The binder covers a mostly helical face of a hemerythrin domain-containing protein from Wohlfahrtiimonas. Acidic side chains run across this surface, with hydrophobic ones among them and a short loop at one edge.

The target sequence: MKRDPRLIEFSREHHSALKLGLLIKNSDDLPLLIKEIKKAKGMLLNHFAEEETDLLSIMNEMNSPNLVAQFESDHKQLRAYLHQSELALDDVKAFGALLTSHSRFEEKELFQAIQAYWAETETGNQ

The starting binder, a nanobody of 126 residues: QVQLVESGGGLVQAGDSLRLSCAASGRPIIYYAVGWFRQALGKEREFVAVINWRGDRTYYTDSVKGRFTISRDNAKNTVYLQMNSLKPEDTAVYYCARSLSVDIPLLLQAGGYTYWGQGTQVTVSS

Residues are numbered sequentially along each chain, with no antibody scheme. Every structure here is predicted, and the effect of each substitution is judged from those predictions, with nothing measured.

At the outset, the nanobody's CDR1 loop spans the target from Pro5 to Asp54, CDR2 reaches Arg6 and Glu122, and CDR3 lies across Asp54, Ile58, Glu61 and Trp118. Each round alters the parent sequence, meaning the best design so far. Substitutions are always in the nanobody.

## Round 1: Tyr32 and Leu100

What happens with threonine in place of Tyr32 and glutamate in place of Leu100? Computed binding drops sharply, and no reliable pose emerges. In the parent, Tyr32 hydrogen-bonds to the target's Asp54, while Leu100 packs against Asp54, Ile58 and Trp118. Threonine may be too short, and glutamate brings negative charge to a greasy patch beside an acid. Either could be responsible.

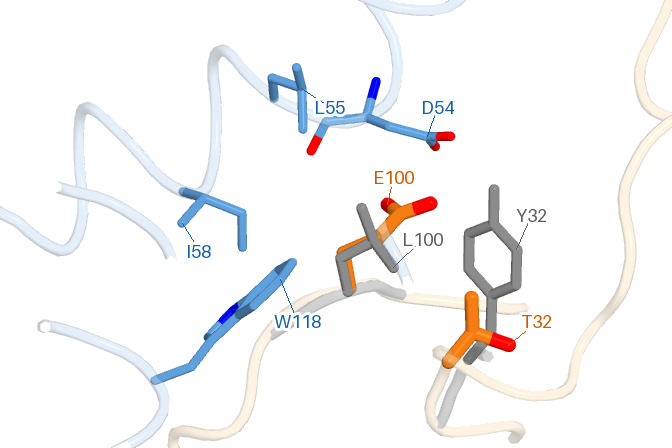
Thr32 and Glu100 overlaid on the parent's pose near Asp54, Ile58 and Trp118, with old side chains gray, new ones orange and target residues blue. Throughout, dashed lines are the polar contacts of just the one model drawn; the text counts only contacts that most of the models share.

## Round 2: Tyr31

Does asparagine in place of Tyr31 make a difference? Computed binding holds about level. The tyrosine rests on the target's Pro5 and Arg6; asparagine keeps the Arg6 contact and hydrogen-bonds to the backbone of Pro5. The binder's Thr114 also gains a hydrogen bond to Asp54. Polar contacts seem to offset the lost ring, and the parent sequence stays.

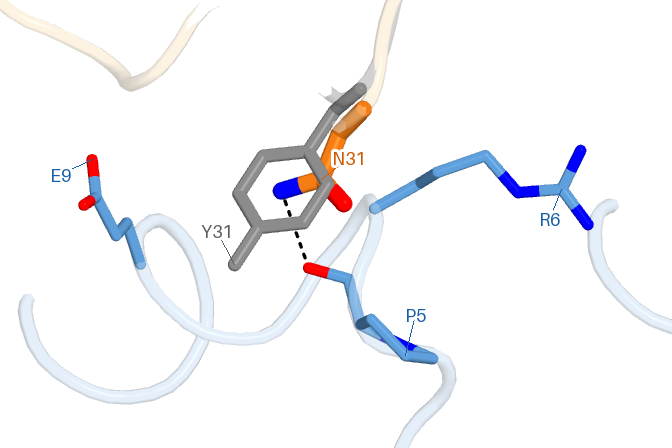
Asparagine in place of Tyr31, with the target's Pro5, Arg6 and Glu9.

## Round 3: Arg98 and Val102

How about lysine in place of Arg98, with threonine in place of Val102? Computed binding goes down. Arginine forms a salt bridge with the target's Asp54, but the shorter lysine finds no lasting partner. Threonine keeps valine's packing on Trp118 and Glu122 and hydrogen-bonds to Thr121, while the binder's Tyr115 gains contact with Asp54. The lost bridge is a plausible cause, though the added polarity at 102 could also matter.

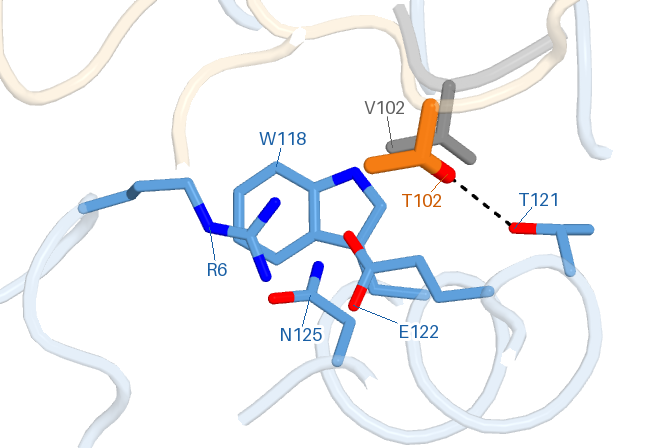
Threonine in place of Val102, near the target's Trp118, Thr121 and Glu122.

## Round 4: Arg27 and Tyr31

What follows from phenylalanine in place of Arg27 and glutamate in place of Tyr31? Computed binding falls steeply, leaving no trustworthy pose. Arg27 normally pairs with the target's Glu9 and packs against Phe10 and Glu50. Together the substitutions remove a positive charge and add a negative one, which probably suits this acidic surface poorly.

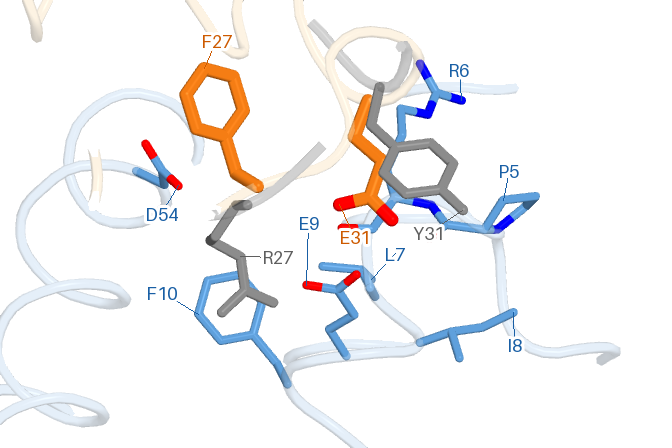
Phe27 and Glu31 overlaid on the parent's pose, near the target's Pro5, Arg6, Glu9 and Phe10.

## Round 5: Arg27

Is lysine in place of Arg27 an even trade? Computed binding goes down. Lysine makes salt bridges with the target's Glu50 and Asp54, but gives up the Glu9 bridge and the packing on Phe10. Charge alone appears insufficient: arginine's reach and flat guanidinium group may fit this spot better.

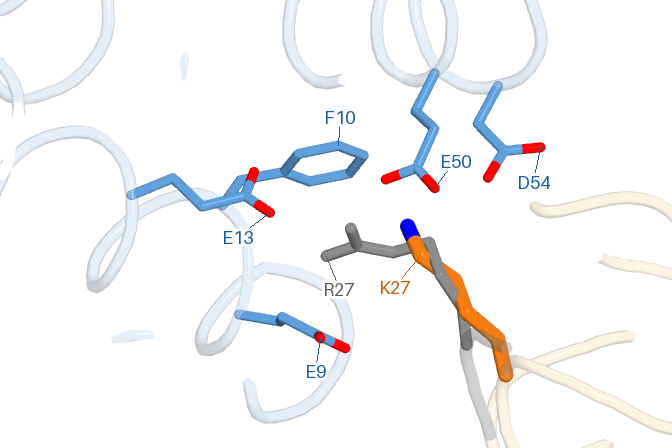
Lysine in place of Arg27, among the target's Glu9, Phe10, Glu50 and Asp54.

## Round 6: Tyr31 and Leu100

What comes of tryptophan in place of Tyr31 and phenylalanine in place of Leu100? Computed binding barely moves. Tryptophan sits on the target's Pro5 and Arg6, as tyrosine does. Phenylalanine retains leucine's contacts, including the backbone hydrogen bond to Trp118, and also reaches Arg6, Phe10 and Leu55. The pair is tolerated, but the wider contact brings no net gain, so neither is kept.

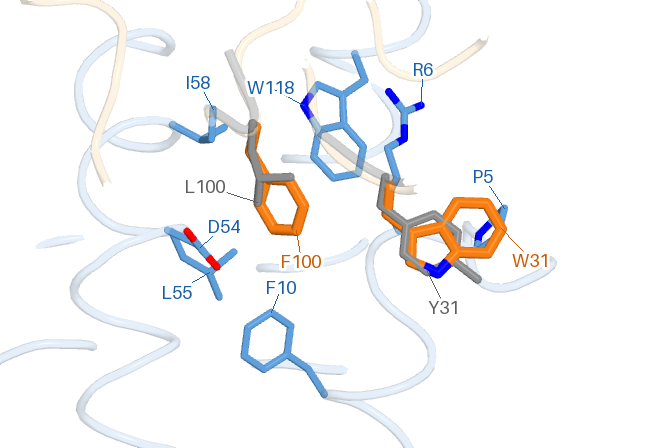
Trp31 and Phe100, with the target's Pro5, Arg6, Phe10, Leu55, Ile58 and Trp118.

## Round 7: Arg54 and Arg98

How does the nanobody fare with serine in place of Arg54 and tyrosine in place of Arg98? Computed binding goes down a long way, with no dependable pose. The binder's Arg54 only grazes Glu122, whereas Arg98 forms the salt bridge with the target's Asp54. That makes position 98 the likelier culprit, although both substitutions remove positive charge.

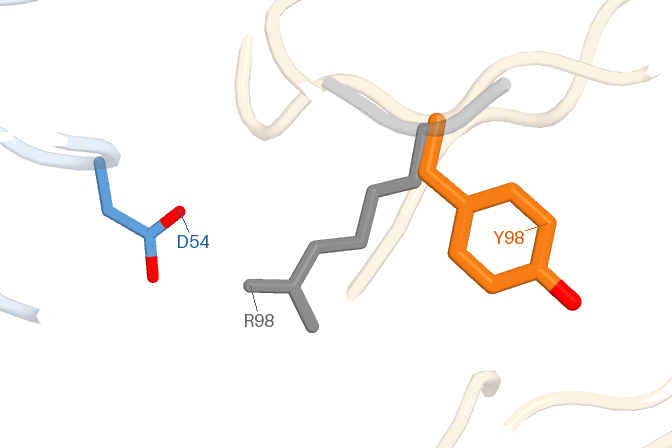
Tyrosine in place of Arg98, beside the target's Asp54.

## Round 8: Leu100

What does tyrosine in place of Leu100 do? Computed binding declines. The ring touches the same target residues as phenylalanine and adds a hydrogen bond to the backbone of Arg6, while the binder's Val2 meets Glu50. However, the backbone hydrogen bond to Trp118, shared by leucine and phenylalanine, disappears. Accommodating the hydroxyl may pull the loop out of position.

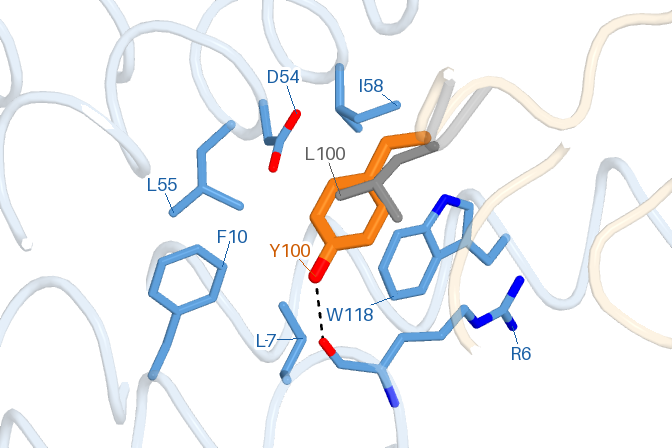
Tyrosine in place of Leu100, among the target's Arg6, Phe10, Leu55, Ile58 and Trp118.

## Round 9: Leu100 and Thr114

What about histidine in place of Leu100 and alanine in place of Thr114? Computed binding plunges, and the pose becomes uncertain. Histidine puts a polar ring where leucine meets the target's Ile58 and Trp118, and alanine trims a side chain that rests on Thr53. This fits a preference for nonpolar residues at 100, without separating the two effects.

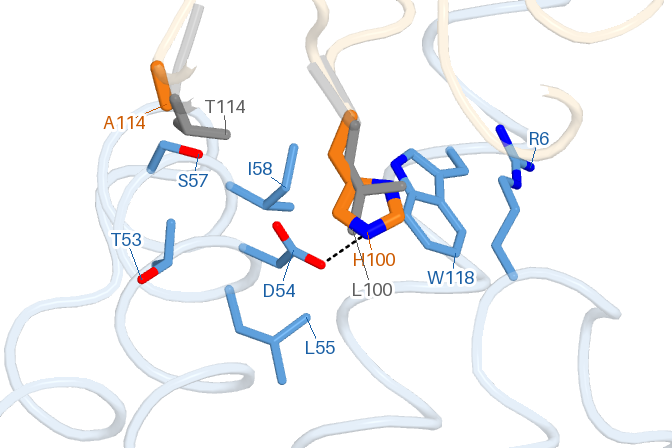
His100 and Ala114, with the target's Thr53, Asp54, Ile58 and Trp118.

## Round 10: Ile30 and Arg54

Do arginine in place of Ile30 and leucine in place of Arg54 change anything? Computed binding goes up, and both join the parent sequence. Position 30 has no steady partner before or after, and position 54 loses its faint touch on the target's Glu122. Direct contacts do not explain the gain.

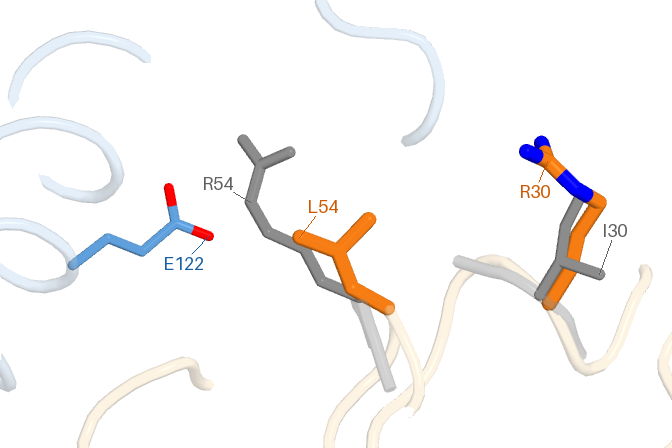
Arg30 and Leu54, shown with the target's Glu122.

## Round 11: Arg98 and Ser101

What is the effect of isoleucine in place of Arg98 and threonine in place of Ser101? Computed binding drops heavily, with no convincing pose. In this parent, Arg98 only brushes the target's Asp54, while Ser101 hydrogen-bonds to Glu61. Two beta-branched residues might distort CDR3, or the lost charge might matter even without a close bridge.

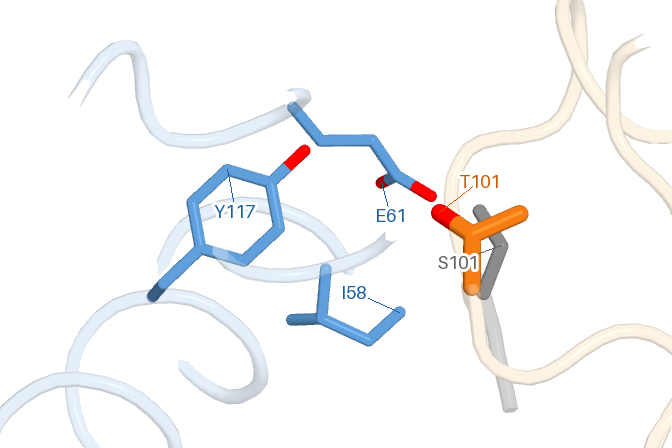
Threonine in place of Ser101, overlaid on the parent's pose near the target's Ile58, Glu61 and Tyr117.

## Round 12: Ser101 and Val102

How do histidine in place of Ser101 and lysine in place of Val102 work out? Computed binding goes far down, and no pose can be trusted. Serine bonds to the target's Glu61, and valine nestles against Trp118, Thr121 and Glu122, with a backbone hydrogen bond to Asn125. Both replacements are larger and may crowd this stretch, despite lysine's favorable charge.

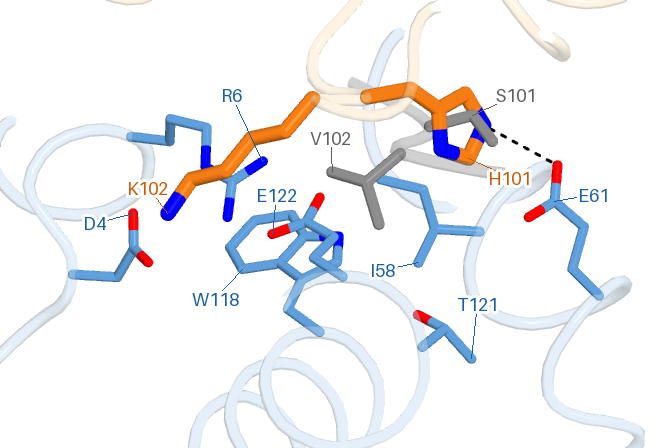
His101 and Lys102, near the target's Glu61, Trp118, Thr121 and Glu122.

## Round 13: Tyr31

What does asparagine in place of Tyr31 do in the current parent? Computed binding rises, and the substitution is carried forward. Asparagine leaves the target's Pro5, stays on Arg6 and hydrogen-bonds to Glu9. The binder's Arg27 trades its bonds to Asp54 and the Arg6 backbone for salt bridges with Glu13 and Glu50. The binder's Val2 also meets Glu50, and its Asp103 is no longer close to the like-charged Glu61.

This substitution was neutral in round 2, so its value appears to depend on context, perhaps on the neighboring Arg30.

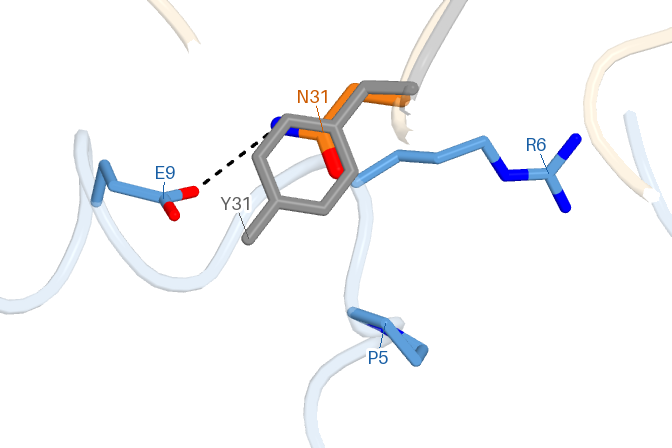
Asparagine in place of Tyr31, beside the target's Pro5, Arg6 and Glu9.

## Round 14: Asn31

And with phenylalanine in place of Asn31? Computed binding goes down. The ring restores packing on the target's Pro5 but cannot hydrogen-bond to Glu9. The binder's Val2 loses its contact, and Asp103 again approaches Glu61. In this parent, a polar link to Glu9 seems worth more than aromatic packing.

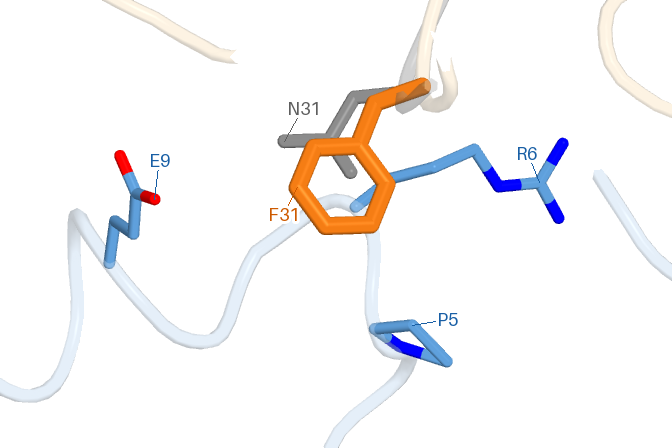
Phenylalanine in place of Asn31, with the target's Pro5, Arg6 and Glu9.

## Round 15: Asp103

Does asparagine in place of Asp103 matter? Computed binding is essentially unchanged, and the parent sequence stands. Both side chains only skim the target's Glu61, Tyr117 and Thr121, so there is probably little repulsion left to relieve.

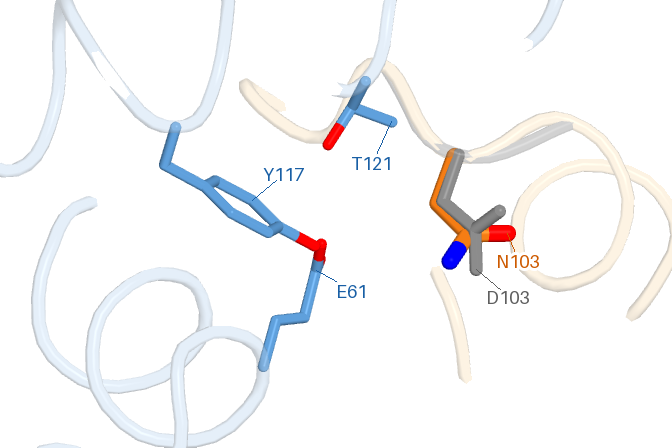
Asparagine in place of Asp103, near the target's Glu61, Tyr117 and Thr121.

## Round 16: Asn31 and Ser101

What results from valine in place of Asn31 and leucine in place of Ser101? Computed binding weakens. Valine still touches the target's Arg6 but loses the hydrogen bond to Glu9. Leucine packs on Ser57 and Ile58, giving up serine's bond to Glu61. The new packing apparently fails to repay the lost polar contacts, though each substitution's share is unknown.

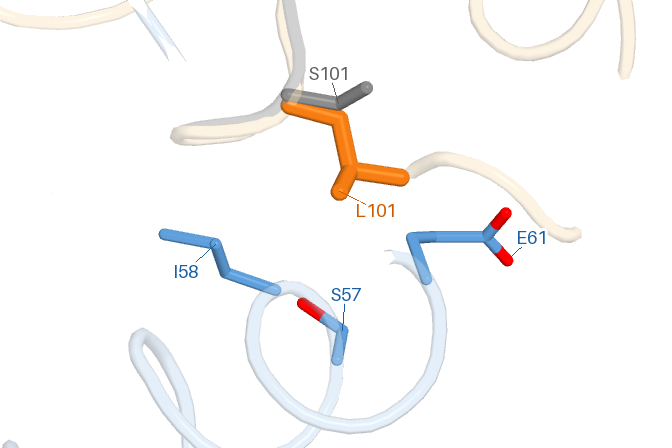
Leucine in place of Ser101, beside the target's Ser57, Ile58 and Glu61.

## Round 17: Leu54 and Tyr113

What happens with arginine in place of Leu54 and methionine in place of Tyr113? Computed binding goes up, and both enter the parent sequence. The restored arginine lightly touches the target's Glu122, while neither residue at 113 makes a steady contact. Extra positive charge may help, but the contacts offer little explanation.

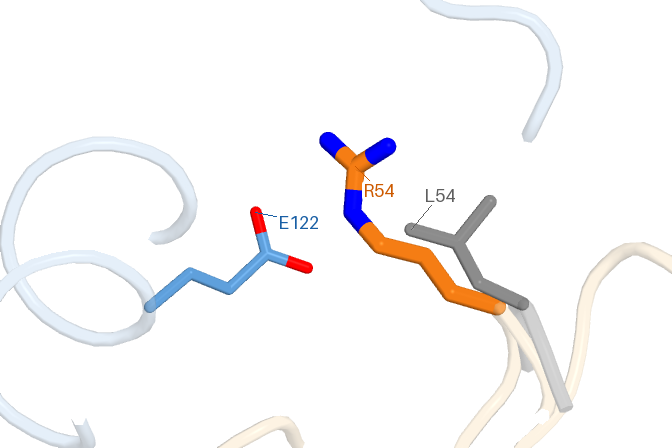
Arginine in place of Leu54, near the target's Glu122.

## Round 18: Arg27 and Ile104

What about isoleucine in place of Arg27 and phenylalanine in place of Ile104? Computed binding falls sharply, without a reliable pose. Isoleucine cannot reproduce arginine's salt bridges with the target's Glu13 and Glu50, and phenylalanine adds bulk where Ile104 rests on Asn125. The earlier results at 27 make the lost arginine the leading suspect.

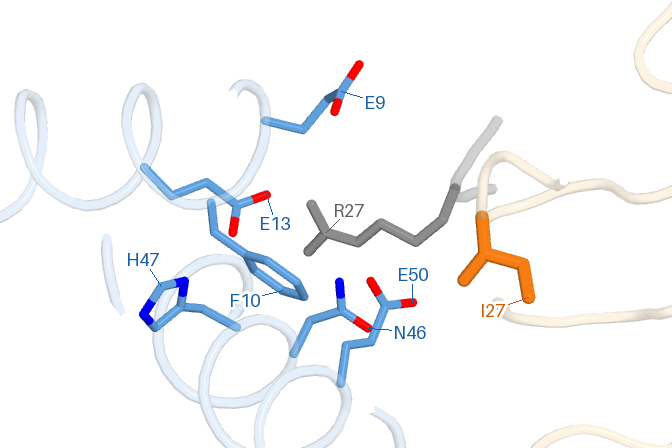
Isoleucine in place of Arg27, overlaid on the parent's pose near the target's Phe10, Glu13 and Glu50.

## What the predictions favor

The best design comes from round 17: QVQLVESGGGLVQAGDSLRLSCAASGRPIRNYAVGWFRQALGKEREFVAVINWRGDRTYYTDSVKGRFTISRDNAKNTVYLQMNSLKPEDTAVYYCARSLSVDIPLLLQAGGMTYWGQGTQVTVSS

It differs from the start by Arg30, Asn31 and Met113. Its computed binding is far higher and its interface is predicted with confidence, with Arg30 now forming a salt bridge to the target's Glu9.

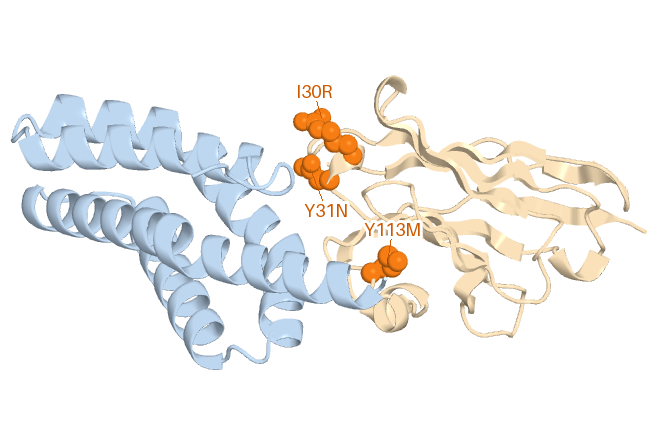
The final complex, with the target pale blue, the binder pale orange and side chains that differ from the start as orange spheres.

The predictions favor positive and polar side chains facing the target's acids. In CDR1, that means arginine at 27 for Glu13 and Glu50, arginine at 30 with asparagine at 31 for Glu9, and tyrosine at 32 for Asp54. In CDR3, they favor serine at 101 for Glu61 and keeping Arg98, whose direct contact fades but whose replacement always accompanies a loss.

Against the target's Ile58 and Trp118, the preference is for nonpolar side chains: leucine at 100, with phenylalanine apparently tolerated, and compact valine at 102. The predictions argue against polar groups at 100, extra bulk at 101 and 102, added negative charge at the interface, and lysine as a stand-in for arginine. Most of these warnings rest on paired substitutions; the cases for Arg27, Asn31 and Leu100 are firmest because each is also tested alone.